# Mutations in a minibinder designed against cytochrome c-556

The target was cytochrome c-556 from Agrobacterium fabrum: AGEVEKREGMMKQIGGSMGALAAISKGEKPFDAAAVKAAVTTISTNAKAFPDQFPVGSETGSAAAPAIWENFDDFKAKAAKLGTDADAVLANLPTDQAGVATAMKTLGADCGTCHQTYRLKK

The starting design was a 93-residue minibinder: NDDRELRRLVREAKRALRRIGRKGLRVIRRRKRAGVSQAARIGTALEVVIDLAAVVHRFSEAAGGRLDRNPAAWQDVFDTLYDVEDAVLLLAQ

Co-folded model of the target and the binder:
């Protein structure tokens, strides 16, 4: 119960940060380098900590697919890739809306790759 | 009341996500038939992902503090978001 809530909270933090980046990249909010940095930092931090919330015994009650525990090294690698790609964005922060959109394509692909294998589908 | 308004906002967000997804799928399908490269199709799908993320942002702002009292609403919207994302990315591949 506690792990599922924490996992969902981490996905909320990552998803909210992606949403904030999207609003900036589409011009719905003005470009703001500090906001971009904060959003990508949140993604990096949560992605790196995410696998810690999947101990054996926490398999039930969420959208988490059993494949996670069958392939935990691969699952960890996919979460780590998101973290690594977010760090790369932090190391060379975009300076305009187009740069934010490019960063989001990289980060979004990382999210999709993981979800296609490890999120239960309806 | 707040619960009723939150349910309305969730329905509206999910409708918007599905509308964007349907439009994205049509574009990707057309490009696939036309022989556009996989890399270009994936790029198109990722632009759709950005549009979907913007919907979630607008939902979050409109819902405000109501979300703190009902976190299940977040999960409902995220489940729809992820289902649509999976569909557009899978088709693009």

Nothing was tested at the bench; all structures and effects on binding were computed.

The site was largely helical, with a stretch of glycines, alanines and methionines bordered by charged residues. The binder's helix 2 laid Leu46, Ile50, Ala54 and His57 against it, while Glu47, Asp51 and Arg58 formed salt bridges with target Lys105, Lys26 and Glu28, respectively. Binder helix 4 reached from target Glu8 and Lys12 to His115, Arg119 and Lys121. Each candidate was made from, and compared with, the current lead, initially the starting design. All mutations were in the binder.

Candidate 1. The mutations p.Gln75Trp and p.Gln93Arg were made together. Gln75, in helix 4, had rested against target Glu8, and the terminal Gln93 had grazed target Gln116. When binding was assessed, the variant was predicted to hold about as strongly as the current lead, which stayed. Trp75 additionally reached target Ala63 and Arg93 hydrogen-bonded to Gln116, but lost packing at binder Phe78 and Asp86 may have offset this.

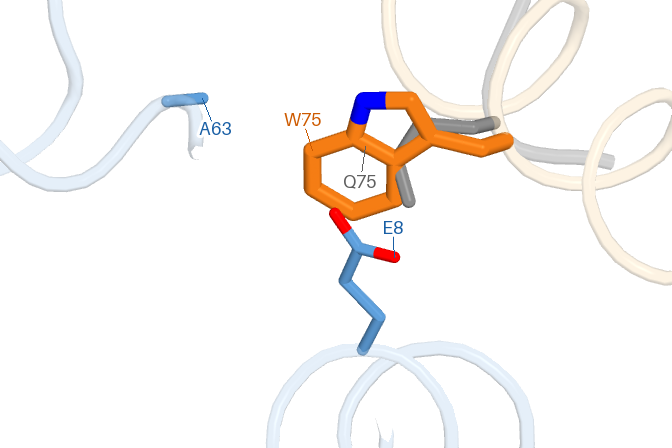
The p.Gln75Trp mutation beside target Glu8 and Ala63, with the old side chain gray, the new one orange and target residues blue. The close-ups each come from a single predicted structure, whose polar contacts are dashed; a bond that most other predictions lack is treated as absent in the text.

Candidate 2. In helix 2, p.Gly43Asp replaced a glycine that had scarcely reached target Lys105. Due to this mutation, the modelled interaction was greatly reinforced, and the candidate became the current lead. Asp43 lay against Lys105 and formed a salt bridge with it. The likely benefit was another negative charge beside that lysine, although replacing a flexible glycine may also have steadied the helix.

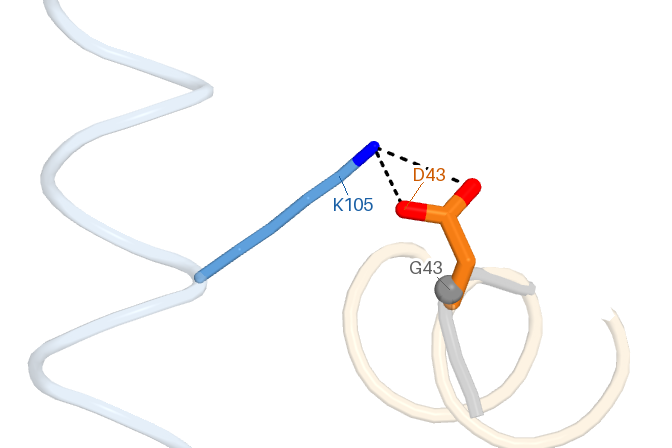
The p.Gly43Asp mutation beside target Lys105.

Candidate 3. Here p.Glu47Tyr was paired with p.Asp86Tyr. Glu47, in helix 2, had formed a salt bridge with target Lys105, and Asp86, in helix 4, with target Arg119 and Lys121. Put simply, the pair was predicted to make the binder stick far less tightly, and it was dropped. The binder could not be placed reliably, so no new contacts could be read. Removing acids from both helices at once may have been too costly.

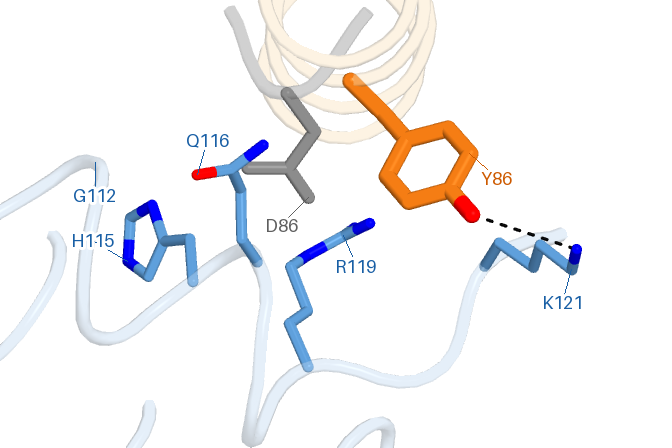
The p.Asp86Tyr mutation with target Gly112, His115, Gln116, Arg119 and Lys121.

Candidate 4. Late in helix 4, p.Leu90Asn replaced a leucine that had brushed target Gln116. The computed outcome was a loss of binding, so leucine stayed. Asn90 hydrogen-bonded to Gln116, while binder Asp79 lost contact with target Lys122. Asparagine's weaker preference for helices may have outweighed the new bond.

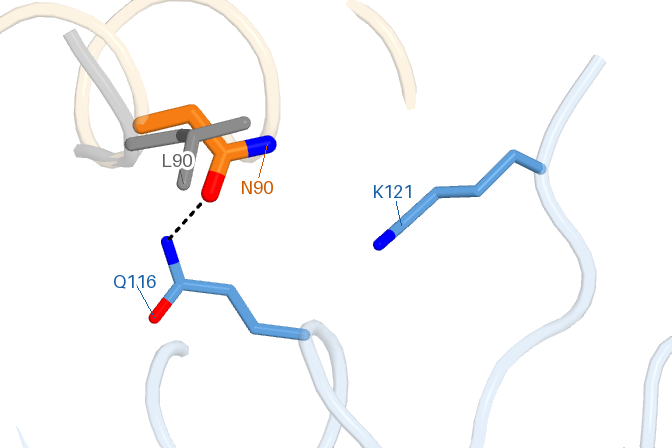
The p.Leu90Asn mutation near target Gln116 and Lys121.

Candidate 5. With p.Glu47Asp, the acid that had packed against and paired with target Lys105 was shortened. The bottom line was essentially unaffected predicted binding, and the current lead stood. Asp47 gave up the packing but kept the salt bridge, suggesting that glutamate's extra length contributed little.

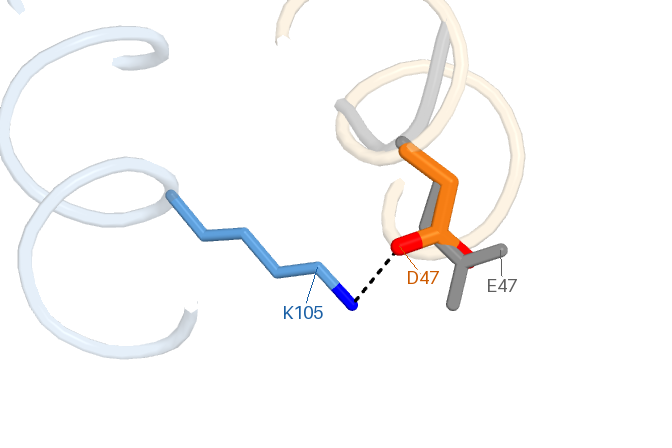
The p.Glu47Asp mutation beside target Lys105.

Candidate 6. In helix 2, p.Ala53His enlarged a residue that had touched target Met18. On assessment, the variant was expected to bind about as strongly as the current lead and was not adopted. His53 still packed only against Met18, so the ring apparently fitted without finding another partner.

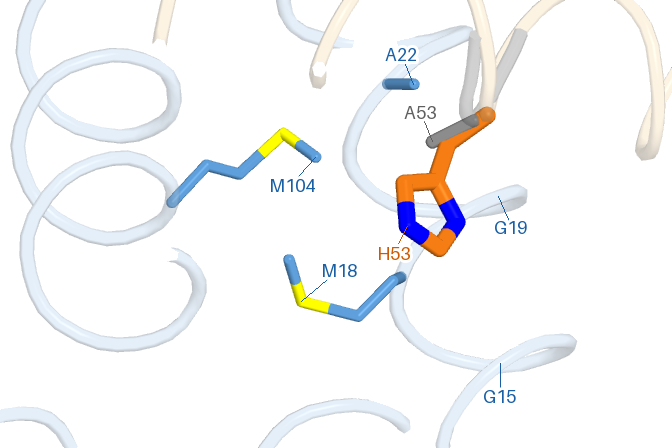
The p.Ala53His mutation with target Gly15, Met18, Gly19, Ala22 and Met104.

Candidate 7. The mutation p.Glu47Tyr was tried alone, replacing the glutamate paired with target Lys105. Owing to it, the modelled interaction was undermined, and the current lead remained. Tyr47 packed against Lys105 with a hydrogen bond in place of the salt bridge, and binder Asp43 and Ile50 stopped packing there. Tyrosine seemed a poor fit, though the larger loss in candidate 3 implied that p.Asp86Tyr had also hurt in that pairing.

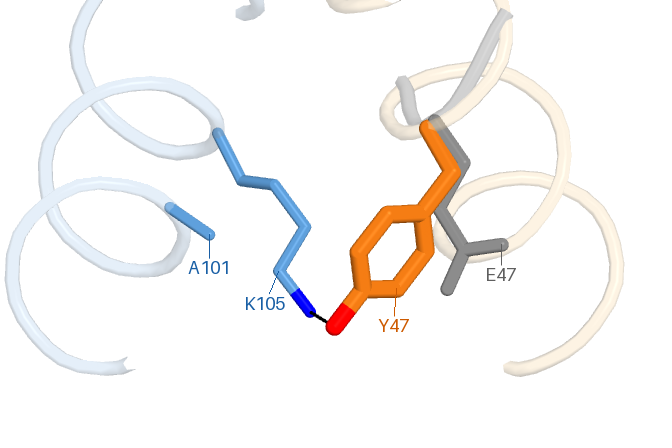
The p.Glu47Tyr mutation near target Ala101 and Lys105.

Candidate 8. In helix 4, p.Tyr82Trp enlarged a ring that had lain against target His115 and Arg119. In short, the binder was predicted to stick much as before, so tyrosine stayed. Trp82 kept both partners and reached target Met11, while binder Gln75 traded its contact with target Glu8 for one with Lys12. Either ring seemed adequate.

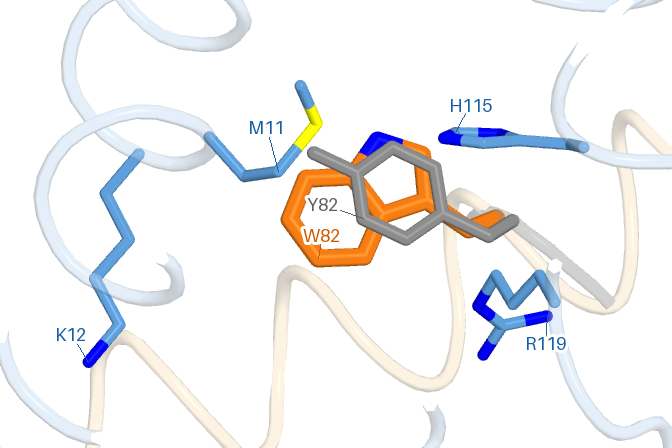
The p.Tyr82Trp mutation with target Met11, Lys12, His115 and Arg119.

Candidate 9. This candidate combined p.Ile50Ser and p.Ala53His in helix 2. Ile50 had nestled among target Ala22, Lys26, Ala101, Met104 and Lys105, and Ala53 had touched target Met18. The predicted outcome was no real change in binding, and neither mutation was kept. Ser50 hydrogen-bonded to Lys26, His53 met Met18, and binder Glu47 and Glu61 gained salt bridges to target Lys26 and Lys29. These polar contacts may have compensated for the lost hydrophobic packing.

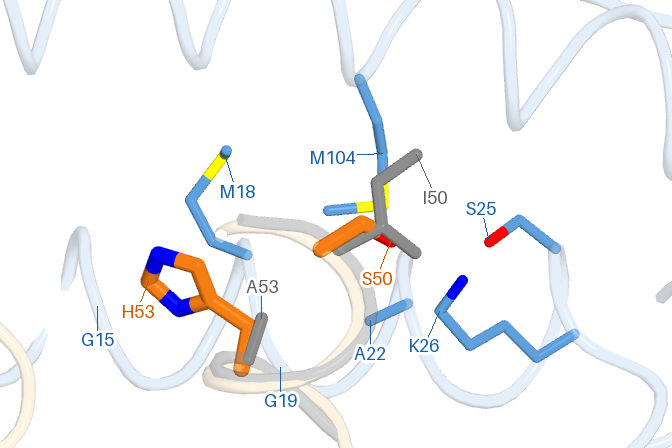
The p.Ile50Ser and p.Ala53His mutations with target Gly15, Met18, Gly19, Ala22, Ser25, Lys26 and Met104.

Candidate 10. Next came p.Glu47Asp with p.Ala53Tyr, at residues that had contacted target Lys105 and Met18, respectively. The bottom line was slightly improved predicted binding, and both mutations entered the current lead. Asp47 kept the salt bridge, Tyr53 covered target Gly15 as well as Met18, and binder Glu85 gained a hydrogen bond to target His115. Since p.Glu47Asp alone had been neutral, tyrosine probably supplied the gain, perhaps because glycine leaves room for a ring to lie against a helix.

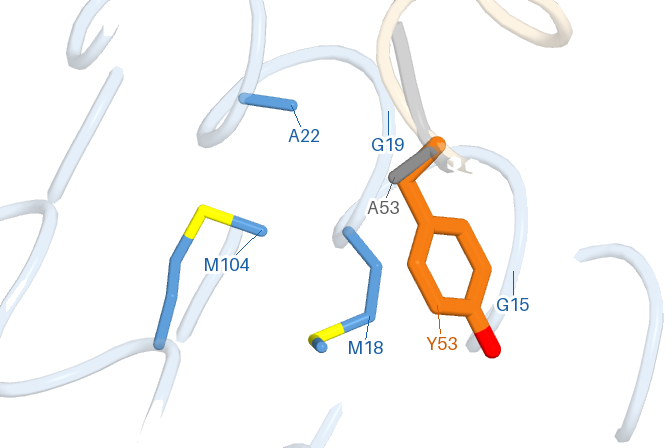
The p.Ala53Tyr mutation with target Gly15, Met18, Gly19, Ala22 and Met104.

Candidate 11. At the binder's tail, p.Gln93Asp replaced the glutamine that had skimmed target Gln116. When assessed, the variant was predicted to bind slightly less strongly than the current lead and was set aside. Asp93 found no lasting partner on the target, but so marginal a lost contact offered little explanation.

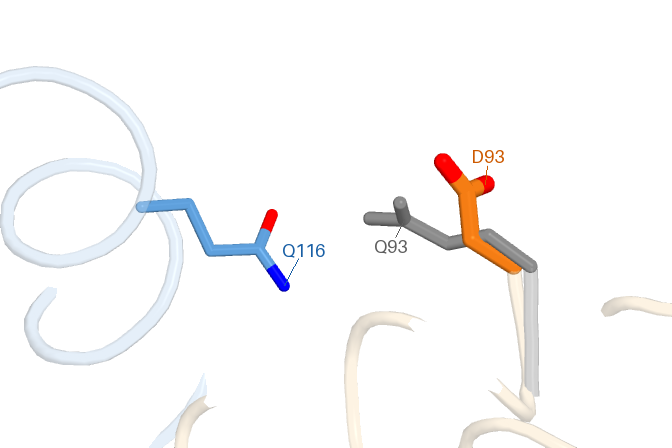
The p.Gln93Asp mutation near target Gln116.

Candidate 12. In helix 4, p.Pro71Tyr accompanied p.Asp86Trp. Pro71 had just reached target Lys12, and Asp86 had formed a salt bridge with target Lys121. The modelled interaction was essentially undisturbed by the pair, which was not kept. Tyr71 packed against target Glu8, Gly9 and Lys12 and hydrogen-bonded to the backbone of the first two, while Trp86 lay against target His115, Gln116 and Lys121. The added contacts may merely have balanced the lost charge pair.

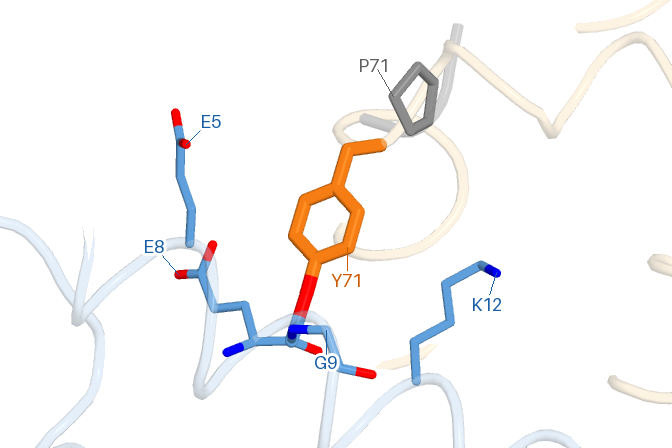
The p.Pro71Tyr mutation with target Glu5, Glu8, Gly9 and Lys12.

Candidate 13. Here p.Tyr53Phe was joined by p.Gln75Trp. Tyr53 had covered target Gly15 and Met18, and Gln75 had touched target Glu8. Simply put, the binder was expected to stick less tightly, so the current lead stood. Phe53 kept the same partners and Trp75 added target Met11 and Lys12, but binder Phe78 left Lys12 and binder Glu85 lost its hydrogen bond to target His115. Either the missing hydroxyl or the added bulk could have mattered, although Trp75 had been tolerated in candidate 1.

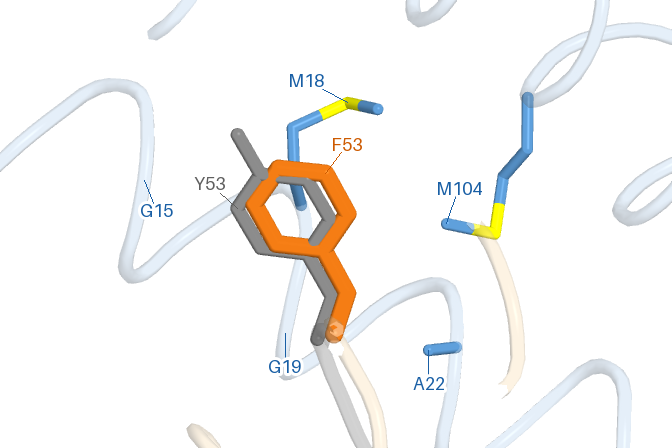
The p.Tyr53Phe mutation with target Gly15, Met18, Gly19, Ala22 and Met104.

Candidate 14. The mutation p.Gln75Arg put a positive charge where glutamine had rested against target Glu8. The computed outcome was no appreciable change in binding, and glutamine stayed. Arg75 formed a salt bridge with Glu8, which may only have repaid the cost of shedding water and restraining a long side chain.

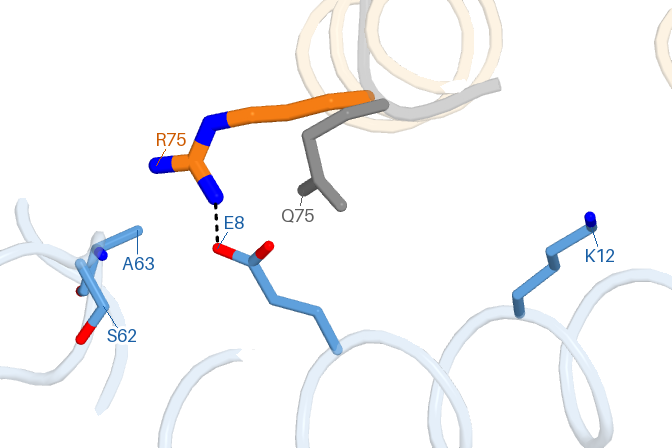
The p.Gln75Arg mutation with target Glu8, Lys12, Ser62 and Ala63.

Candidate 15. In helix 4, p.Asp83Trp replaced an acid that had paired with target Arg119. The upshot was practically unaffected predicted binding, leaving the current lead in place. Trp83 leaned on target Lys121 and Lys122 and hydrogen-bonded to the latter's backbone. Binder Asp79 took up a salt bridge with Arg119, possibly covering for the missing acid.

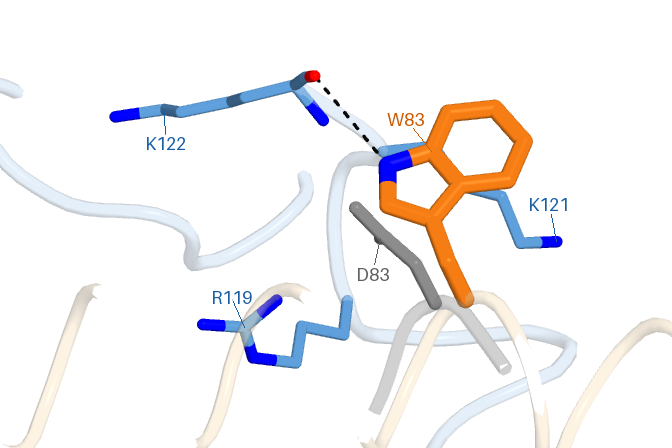
The p.Asp83Trp mutation near target Arg119, Lys121 and Lys122.

Candidate 16. In helix 2, p.Ala54Trp enlarged a residue that had sat against target Lys26. Assessed for binding, the variant was predicted to roughly match the current lead and was not retained. Trp54 kept Lys26 and added packing and a hydrogen bond with target Glu28. Binder Ile50 and His57 both lost contacts, however, suggesting that the ring fitted at its neighbours' expense.

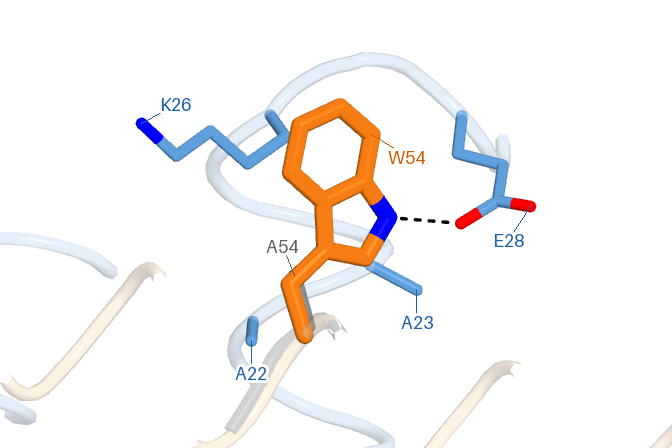
The p.Ala54Trp mutation with target Ala22, Ala23, Lys26 and Glu28.

Candidate 17. In helix 4, p.Phe78Met replaced a ring that had pressed against target Lys12 and Gly15. Due to this mutation, the modelled interaction was reinforced, and the candidate became the current lead. Met78 itself only grazed Gly15, and binder Gln75 left target Glu8, but binder Tyr53 now reached target Gly19 and binder Trp74 reached Gly15. The slimmer, more flexible methionine may have let those rings settle onto the target's glycines.

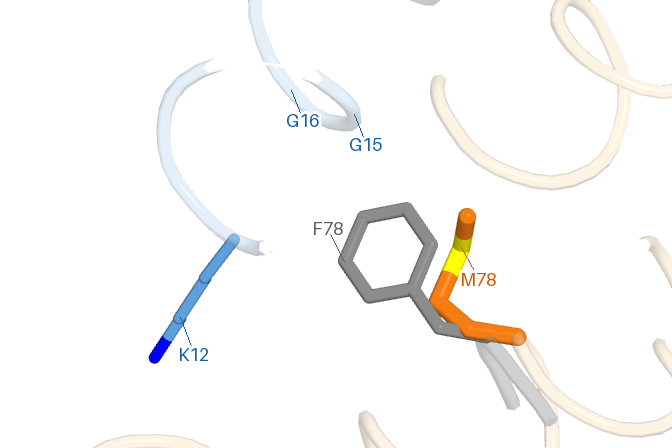
The p.Phe78Met mutation near target Lys12, Gly15 and Gly16.

Candidate 18. The mutation p.Asp47Trp replaced an acid paired with target Lys105. Put plainly, the binder was predicted to stick about as before, so aspartate stayed. Trp47 lay against target Ala101 and Lys105, while binder Asp43 and Ile50 stopped packing against that lysine. The broad ring may have made up for the salt bridge, so lost charge alone could not explain tyrosine's result in candidate 7.

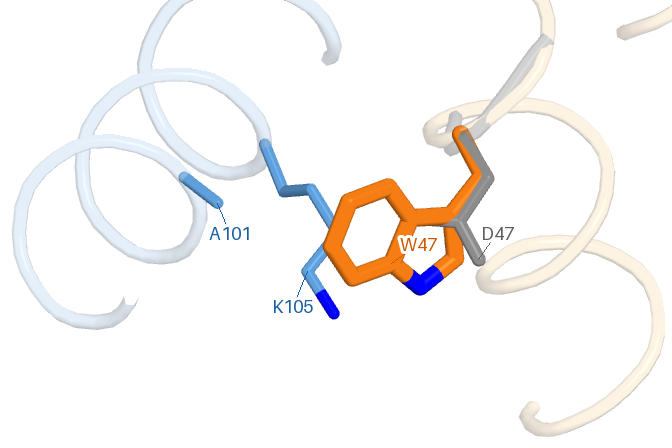
The p.Asp47Trp mutation near target Ala101 and Lys105.

The best design overall was candidate 17, which carried p.Gly43Asp, p.Glu47Asp, p.Ala53Tyr and p.Phe78Met: NDDRELRRLVREAKRALRRIGRKGLRVIRRRKRAGVSQAARIDTALDVVIDLYAVVHRFSEAAGGRLDRNPAAWQDVMDTLYDVEDAVLLLAQ

Its interface was modelled with confidence, and its predicted binding was far better than that of the starting design.

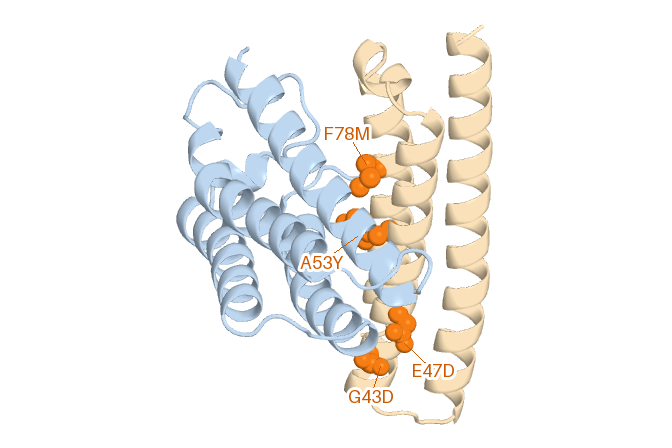
The whole final complex, with the target pale blue, the binder pale orange and side chains that differ from the start as orange spheres.

Taken together, the predictions favored acids facing the target's lysines and aromatic rings over its glycines. The clearest preference was for aspartate at binder position 43, beside target Lys105. Methionine was preferred to phenylalanine at 78 and, more tentatively, tyrosine was favored at 53, over target Gly15, Met18 and Gly19. Position 47 accepted either acid or tryptophan, and 82 either tyrosine or tryptophan. Binder Leu46, His57 and Trp74 supplied further packing, and Asp51, Arg58 and Glu61 further salt bridges, although none of these was varied.

The predictions argued against tyrosine at 47, especially alongside tyrosine at 86, against asparagine at 90, against combining Phe53 with Trp75 and, mildly, against aspartate at 93. They gave no reward for tryptophan at 54 or 83 despite its new contacts, favoring instead side chains that suited the target while leaving their neighbours well placed.